Q: An arginine on a helix of the toxin HicA sits among loops from both chains of this antibody Fv. How should I read mutations around it?

The target is: MSRKPPVLKARELMAVLNKLGFRAIRQKGSHVFFQHGDGRSTLVPVHGGEDIGRGLLRQILREIQISPEDFTDLL

The starting design is: VH: EVQLVQSGAEVKKPGESLKISCKGSGYNFTRNDIGWVRQMPGKGLEWMGIIYPYDSDTRYSPSFQGQVTISADKSITTAYLQWSSLKASDTAMYYCARWNVFGGYDYWGQGTLVTVSS VL: DIVMTQTPLSSPVTLGQPASISCRSSQSLLDEYGYNYLSWLQQRPGQPPRLLIYDASTRASGVPDRFSGSGAGTDFTLKISRVEAEDVGVYYCMQDDIYPFTFGGGTKVEIK

Predicted structure:
Amino acid sequence: MSRKPPVLKARELMAVLNKLGFRAIRQKGSHVFFQHGDGRSTLVPVHGGEDIGRGLLRQILREIQISPEDFTDLL
Amino acid sequence: EVQLVQSGAEVKKPGESLKISCKGSGYNFTRNDIGWVRQMPGKGLEWMGIIYPYDSDTRYSPSFQGQVTISADKSITTAYLQWSSLKASDTAMYYCARWNVFGGYDYWGQGTLVTVSS
Amino acid sequence: DIVMTQTPLSSPVTLGQPASISCRSSQSLLDEYGYNYLSWLQQRPGQPPRLLIYDASTRASGVPDRFSGSGAGTDFTLKISRVEAEDVGVYYCMQDDIYPFTFGGGTKVEIK
Repeated sequence: MSRKPPVLKARELMAVLNKLGFRAIRQKGSHVFFQHGDGRSTLVPVHGGEDIGRGLLRQILREIQISPEDFTDLL
Repeated sequence: EVQLVQSGAEVKKPGESLKISCKGSGYNFTRNDIGWVRQMPGKGLEWMGIIYPYDSDTRYSPSFQGQVTISADKSITTAYLQWSSLKASDTAMYYCARWNVFGGYDYWGQGTLVTVSS
Repeated sequence: DIVMTQTPLSSPVTLGQPASISCRSSQSLLDEYGYNYLSWLQQRPGQPPRLLIYDASTRASGVPDRFSGSGAGTDFTLKISRVEAEDVGVYYCMQDDIYPFTFGGGTKVEIK
């Protein structure tokens, strides 16, 4: 079992993306492509309920231009 | 405006129980981990463990596993550190700190001094 | 467990002169996305620790720009470009890559 701190499940991240106005556009394999009406987009891995790691989460938040504080408030 | 306010200093005898508290305010307490850190007099910092208040997922340093209990009550935004039977070697300053997954321990409580002596 | 080793143990400096503190981890703290799980804390006398630097080089809010962090992987450095009286205290590196989180032994910065 990983000794790395978990952050959240992919489904939790996707729920926040939906609250921010992002919508799942398509899925290719283990990744779901999310896009906002303003053109922002990101990819979310959905490996069987796997946790989203901190590095990946940080990258996703940068791509969708949301502060960590704003993200946390939507959980 | 994030604040972590700890309970006051304690003077105890060996064998007594103790529960100290850390109340978080100004942020989403439920969705941010709280860690506990020990600092013995004149010594460095020692990580004791961490709790995620949302589901009470708790991890301990091997040095403290079985020695203390970390808990949280999210309804009152408070984390706890407790001993069932204090030892003189538990004399130390104890800090709580909010763990930020992107920035480490970004806010710290003021500390709770625990003195255990005969 | 990841062992964090700080040098020097003590760094007496003249006011206005630079200070440099080294931290080494027993394994890499760098993830595949380029993030280092390394932070620097300052503890002034009689005060709780305060976050200075995270992700090896990013200053926390409100931290003066005379504090800078550098390094990656296993070797990290905290620099104070011109030491002020308020910078007296003990500085710790910390890793939060894997449990248990671990601290360096601390470096005392003092005015000589």

A: That residue is the target's Arg54. Antibody residues are marked HC (heavy chain) or LC (light chain), unmarked residues belong to HicA, and numbering runs sequentially along each chain. Every structure and binding outcome here is predicted rather than measured.

Q: What does LC Y37R do?

A: LC Tyr37 rests against Arg54. With arginine there, predicted affinity falls sharply from the start, our baseline. No reliable pose emerges; repulsion between neighbouring arginines is a plausible cause.

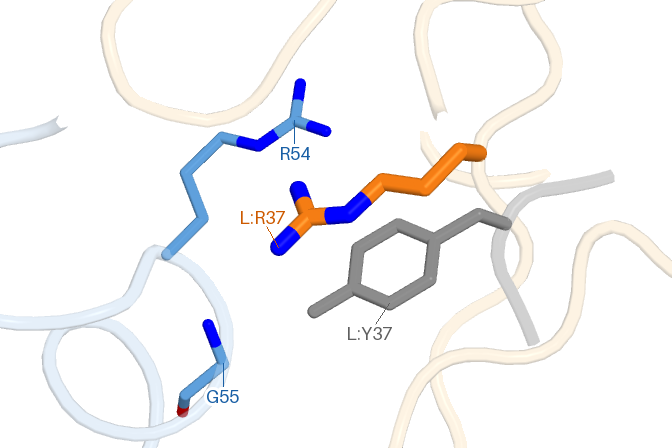
LC Y37R near Arg54 and Gly55, with the old side chain gray, the new one orange and target residues blue. In every panel, a dashed line is a polar contact in that particular model; only those that persist from model to model count as bonds in the text.

Q: And HC R31G?

A: HC Arg31 forms a salt bridge with Glu12 and leans on Leu75. The mutation is predicted to be harmful. The pose becomes uncertain, presumably because glycine supplies neither charge nor reach.

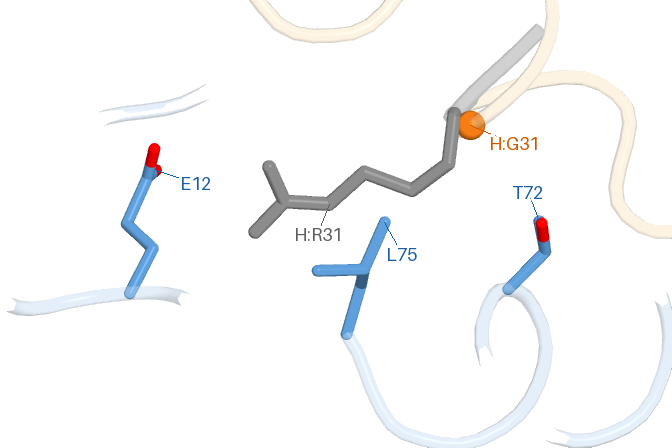
HC R31G laid onto the earlier pose, with Glu12, Thr72 and Leu75.

Q: How does HC D33L fare?

A: HC Asp33, in CDR-H1, has no consistent target partner. Predicted affinity rises, and this design becomes the baseline. The leucine meets Pro6, as HC Tyr52 now does too. A nonpolar side chain probably suits the proline ring better than a carboxylate.

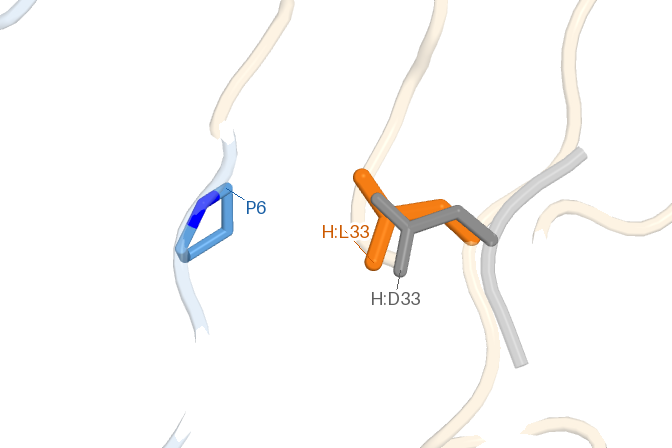
HC D33L beside Pro6.

Q: What about LC Y37W/I98W?

A: LC Tyr37 touches Arg54, while LC Ile98 lies along Arg3 and Lys4. Together the mutations are predicted to be very harmful. The model finds no convincing pose. Crowding is possible, but neither tryptophan can be blamed alone.

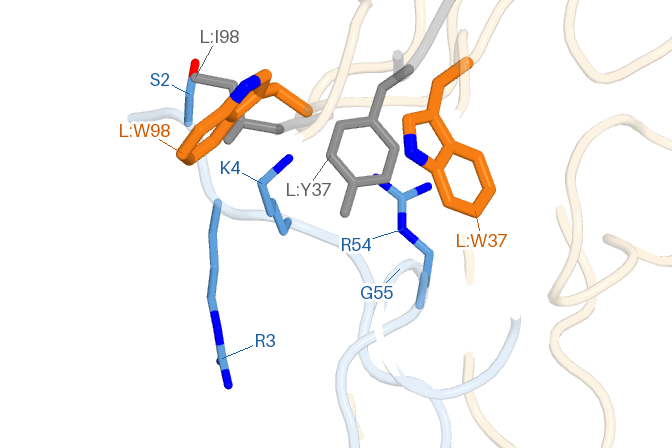
LC Y37W/I98W with Arg3, Lys4 and Arg54.

Q: Does HC Y54K change anything?

A: HC Tyr54 only grazes Glu12. Predicted affinity holds steady, so the baseline stays. LC Tyr35 gains contact with Gly55, but the lysine also just brushes Glu12, perhaps too loosely for opposite charges to matter.

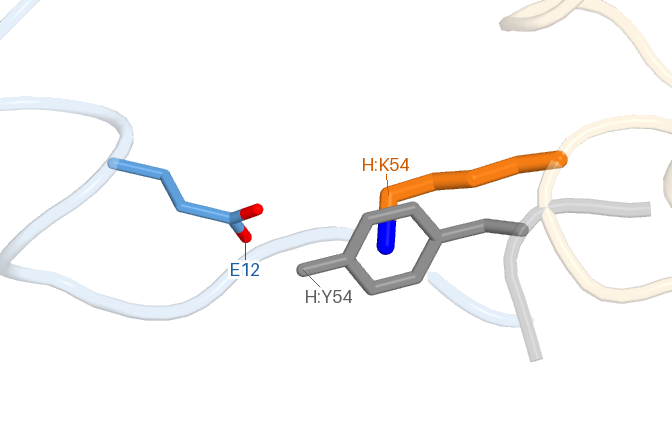
HC Y54K beside Glu12.

Q: And LC F101W?

A: LC Phe101 sits against Pro5. The swap is predicted to be harmless, though it is not kept. Tryptophan covers the same proline, suggesting either aromatic ring serves.

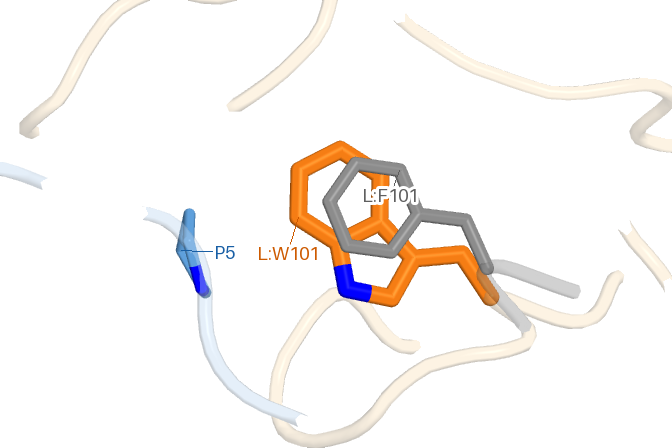
LC F101W beside Pro5.

Q: What happens with HC W99D?

A: HC Trp99, in CDR-H3, contacts both Pro5 and Arg54. Predicted affinity falls steeply. No dependable pose remains, likely because a small, charged aspartate cannot replace the broad ring between them.

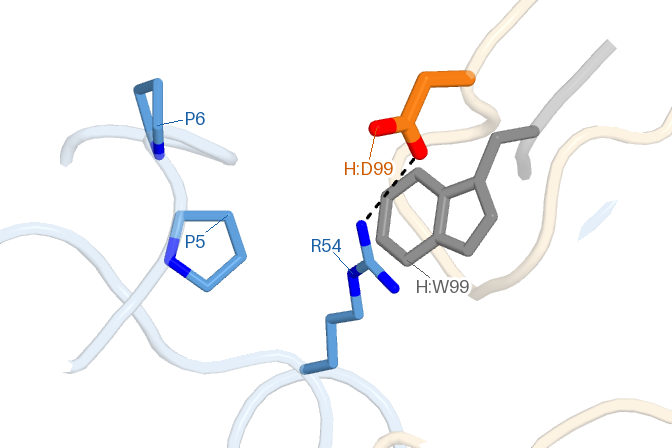
HC W99D with Pro5, Pro6 and Arg54.

Q: And HC F102I, in the same loop?

A: HC Phe102 lies on Leu57, Leu61 and Pro68. Predicted affinity is essentially unchanged, and phenylalanine stays. Isoleucine trades Leu61 for Phe71. Elsewhere, LC Tyr35 meets Gly55, LC Tyr54 meets Pro68 and LC Thr58 hydrogen-bonds to Arg58, while HC Arg31 leaves Leu75. This greasy patch seems to accept either hydrophobic shape.

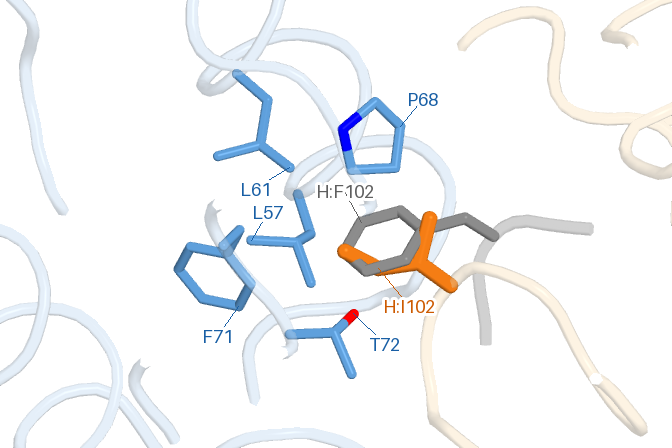
HC F102I with Leu57, Leu61, Pro68 and Phe71.

Q: How about LC I98K?

A: LC Ile98 runs alongside Arg3 and Lys4. Here predicted affinity falls. Lysine touches Ser2 and Lys4, and HC Tyr52 loses Pro6. Extra positive charge is probably unwelcome beside this basic stretch.

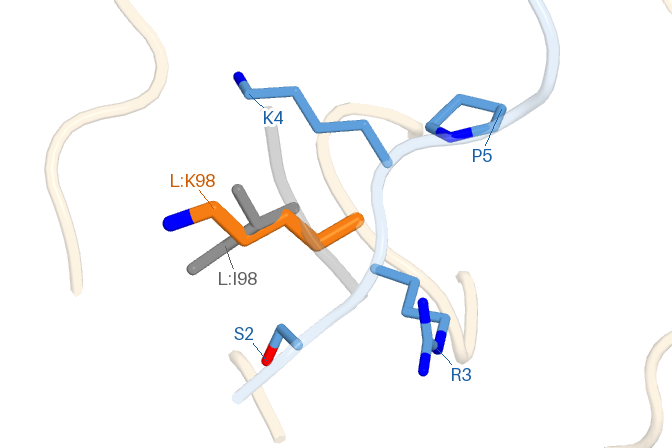
LC I98K with Ser2, Arg3, Lys4 and Pro5.

Q: What does LC Y33D/Y37G do?

A: In CDR-L1, LC Tyr33 covers Gly55 and Leu56, and LC Tyr37 touches Arg54. The pair is predicted to be helpful and joins HC D33L in the baseline. The aspartate lies against Gly53 and Gly55, while the glycine hardly reaches Arg54. HC Asn28 gains a hydrogen bond to the Leu75 backbone, and LC Tyr35 leaves Arg58. Less bulk and more negative charge may suit this arginine-bearing helix, but the two mutations' contributions cannot be separated.

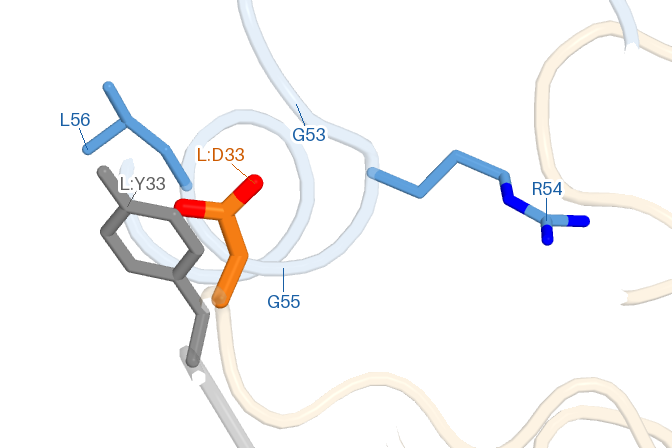
LC Y33D with Gly53, Arg54, Gly55 and Leu56, the old binder laid onto the new pose.

Q: And HC R59N?

A: HC Arg59 presses against Arg3, bringing like charges close. The mutation is predicted to be harmless but is not carried forward. Asparagine hydrogen-bonds to Arg3; lost packing may offset the relief from repulsion.

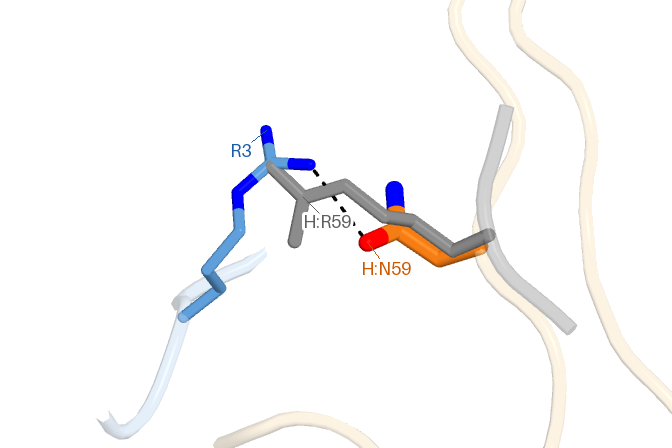
HC R59N beside Arg3.

Q: What comes of LC Y35D?

A: In this baseline LC Tyr35 rests on Arg54. Predicted affinity falls a long way. Yet the aspartate bridges to Arg58 and hydrogen-bonds to the Gly55 backbone, while HC Arg59 reaches Met1 and HC Phe102 reaches Arg58. These gains do not explain the result; losing the ring against Arg54 may outweigh them.

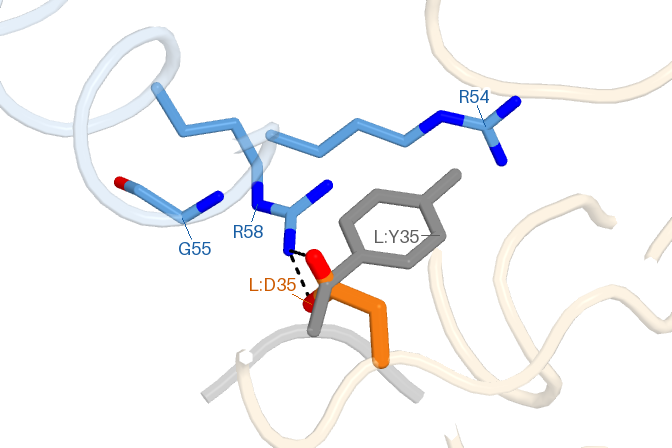
LC Y35D with Arg54, Gly55 and Arg58.

Q: And HC V101F?

A: HC Val101 only skims Arg54 and Leu57. With phenylalanine, predicted affinity rises, and the mutation enters the baseline. The ring reaches Pro6, Val7, Leu8 and Leu75, and HC Arg59 picks up Met1. It apparently fills a hydrophobic space that valine leaves open.

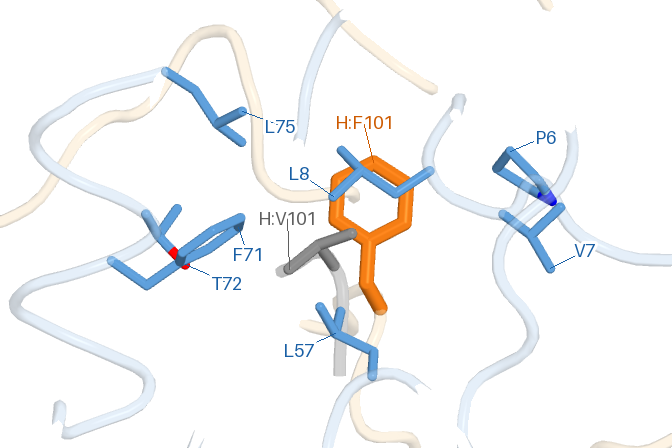
HC V101F with Pro6, Val7, Leu8, Leu57 and Leu75.

Q: How does HC Y54K behave on this baseline?

A: HC Tyr54 still makes only glancing contact with Glu12. Predicted affinity stays level, and tyrosine remains. This time lysine does form a salt bridge with Glu12, but the cost of shedding water may cancel the benefit.

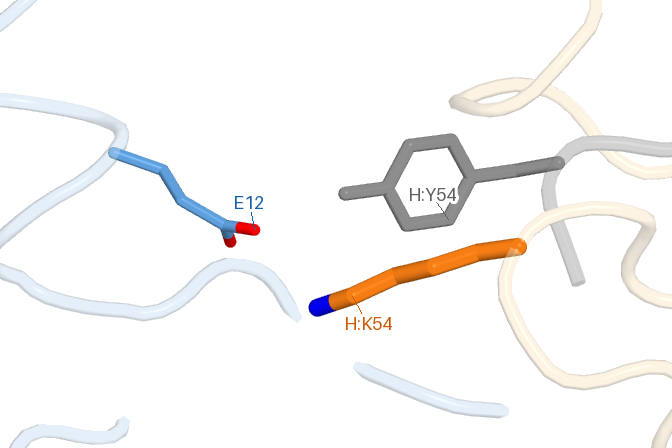
HC Y54K next to Glu12.

Q: And LC Y35D on this baseline?

A: LC Tyr35 now covers Arg54 and Gly55. The change is predicted to be harmful. Aspartate touches Arg54 and pairs with Arg58, and HC Phe102 gains a backbone hydrogen bond with Arg58. However, HC Trp99 loses Arg54 and LC Thr58 loses its bond to Arg58. Again, charge seems a poor substitute for the ring.

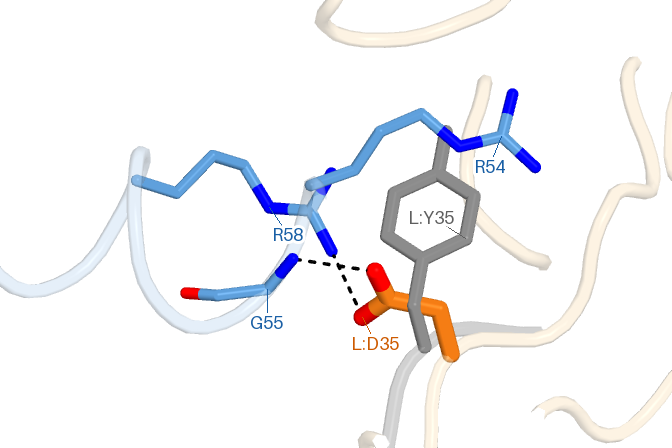
LC Y35D beside Arg54, Gly55 and Arg58.

Q: What about HC L33V?

A: HC Leu33 sits against Pro6. Predicted affinity falls sharply. Valine scarcely reaches the proline, and Arg3 loses its salt bridge to LC Asp1 and a backbone hydrogen bond with LC Tyr99. The position probably needs length as well as hydrophobicity.

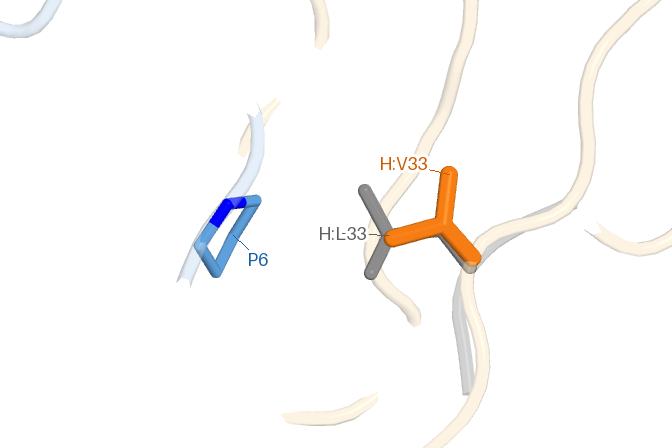
HC L33V beside Pro6.

Q: And LC D96W?

A: LC Asp96 holds Arg54 through a salt bridge and a backbone hydrogen bond. Replacing it is predicted to be very harmful. Tryptophan merely leans on Arg54, and LC Thr58 releases Arg58. New LC contacts with Arg58, Pro68 and Glu69 apparently cannot make up for the missing charge pair.

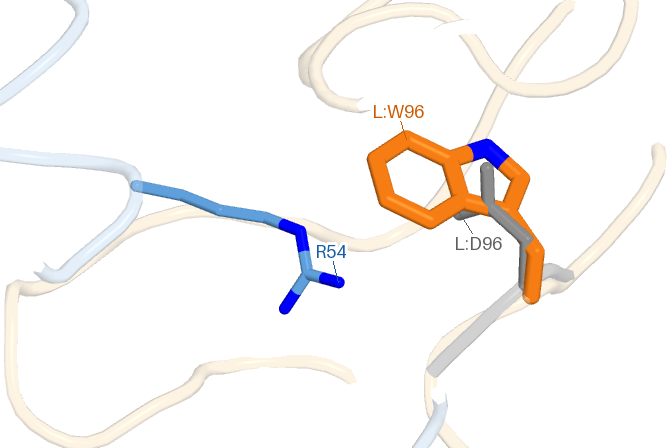
LC D96W beside Arg54, the old binder laid onto the new pose.

Q: Which design ranks highest overall?

A: The one carrying HC D33L/V101F and LC Y33D/Y37G. Its predicted affinity is far above the starting design's, and its modelled interface is moderately confident.

Its sequence is: VH: EVQLVQSGAEVKKPGESLKISCKGSGYNFTRNLIGWVRQMPGKGLEWMGIIYPYDSDTRYSPSFQGQVTISADKSITTAYLQWSSLKASDTAMYYCARWNFFGGYDYWGQGTLVTVSS VL: DIVMTQTPLSSPVTLGQPASISCRSSQSLLDEDGYNGLSWLQQRPGQPPRLLIYDASTRASGVPDRFSGSGAGTDFTLKISRVEAEDVGVYYCMQDDIYPFTFGGGTKVEIK

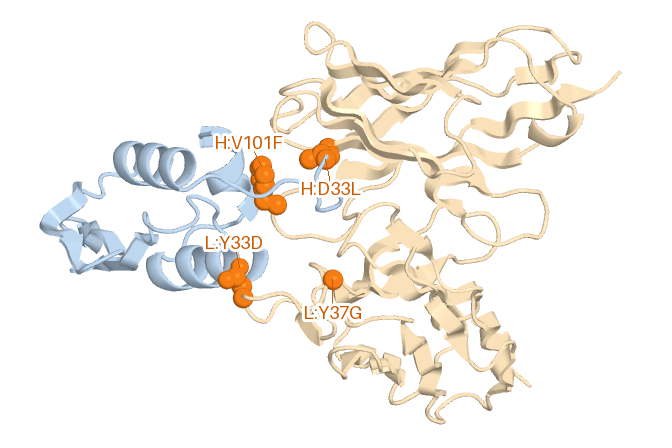
The whole final complex, with the target pale blue, the binder pale orange and side chains that differ from the start as orange spheres.

Q: So what does HicA want from a binder?

A: Around Arg54, the predictions favor an acidic partner, LC Asp96, and the rings of HC Trp99 and LC Tyr35. Nearby, LC Asp33 and LC Gly37 are favored as a pair. The target's Pro5 to Leu8 stretch suits hydrophobic side chains with enough reach: HC Leu33, HC Phe101 and an aromatic at LC position 101. HC position 102 accepts phenylalanine or isoleucine against Leu57 and Pro68, and HC Arg31 supplies a positive partner for Glu12.

The predictions disfavor positive charge at LC positions 37 and 98, tryptophans at both together, aspartate in place of the rings around Arg54, and shorter side chains at HC positions 31 and 33. An added salt bridge is no assurance of higher predicted affinity, especially when it costs aromatic packing.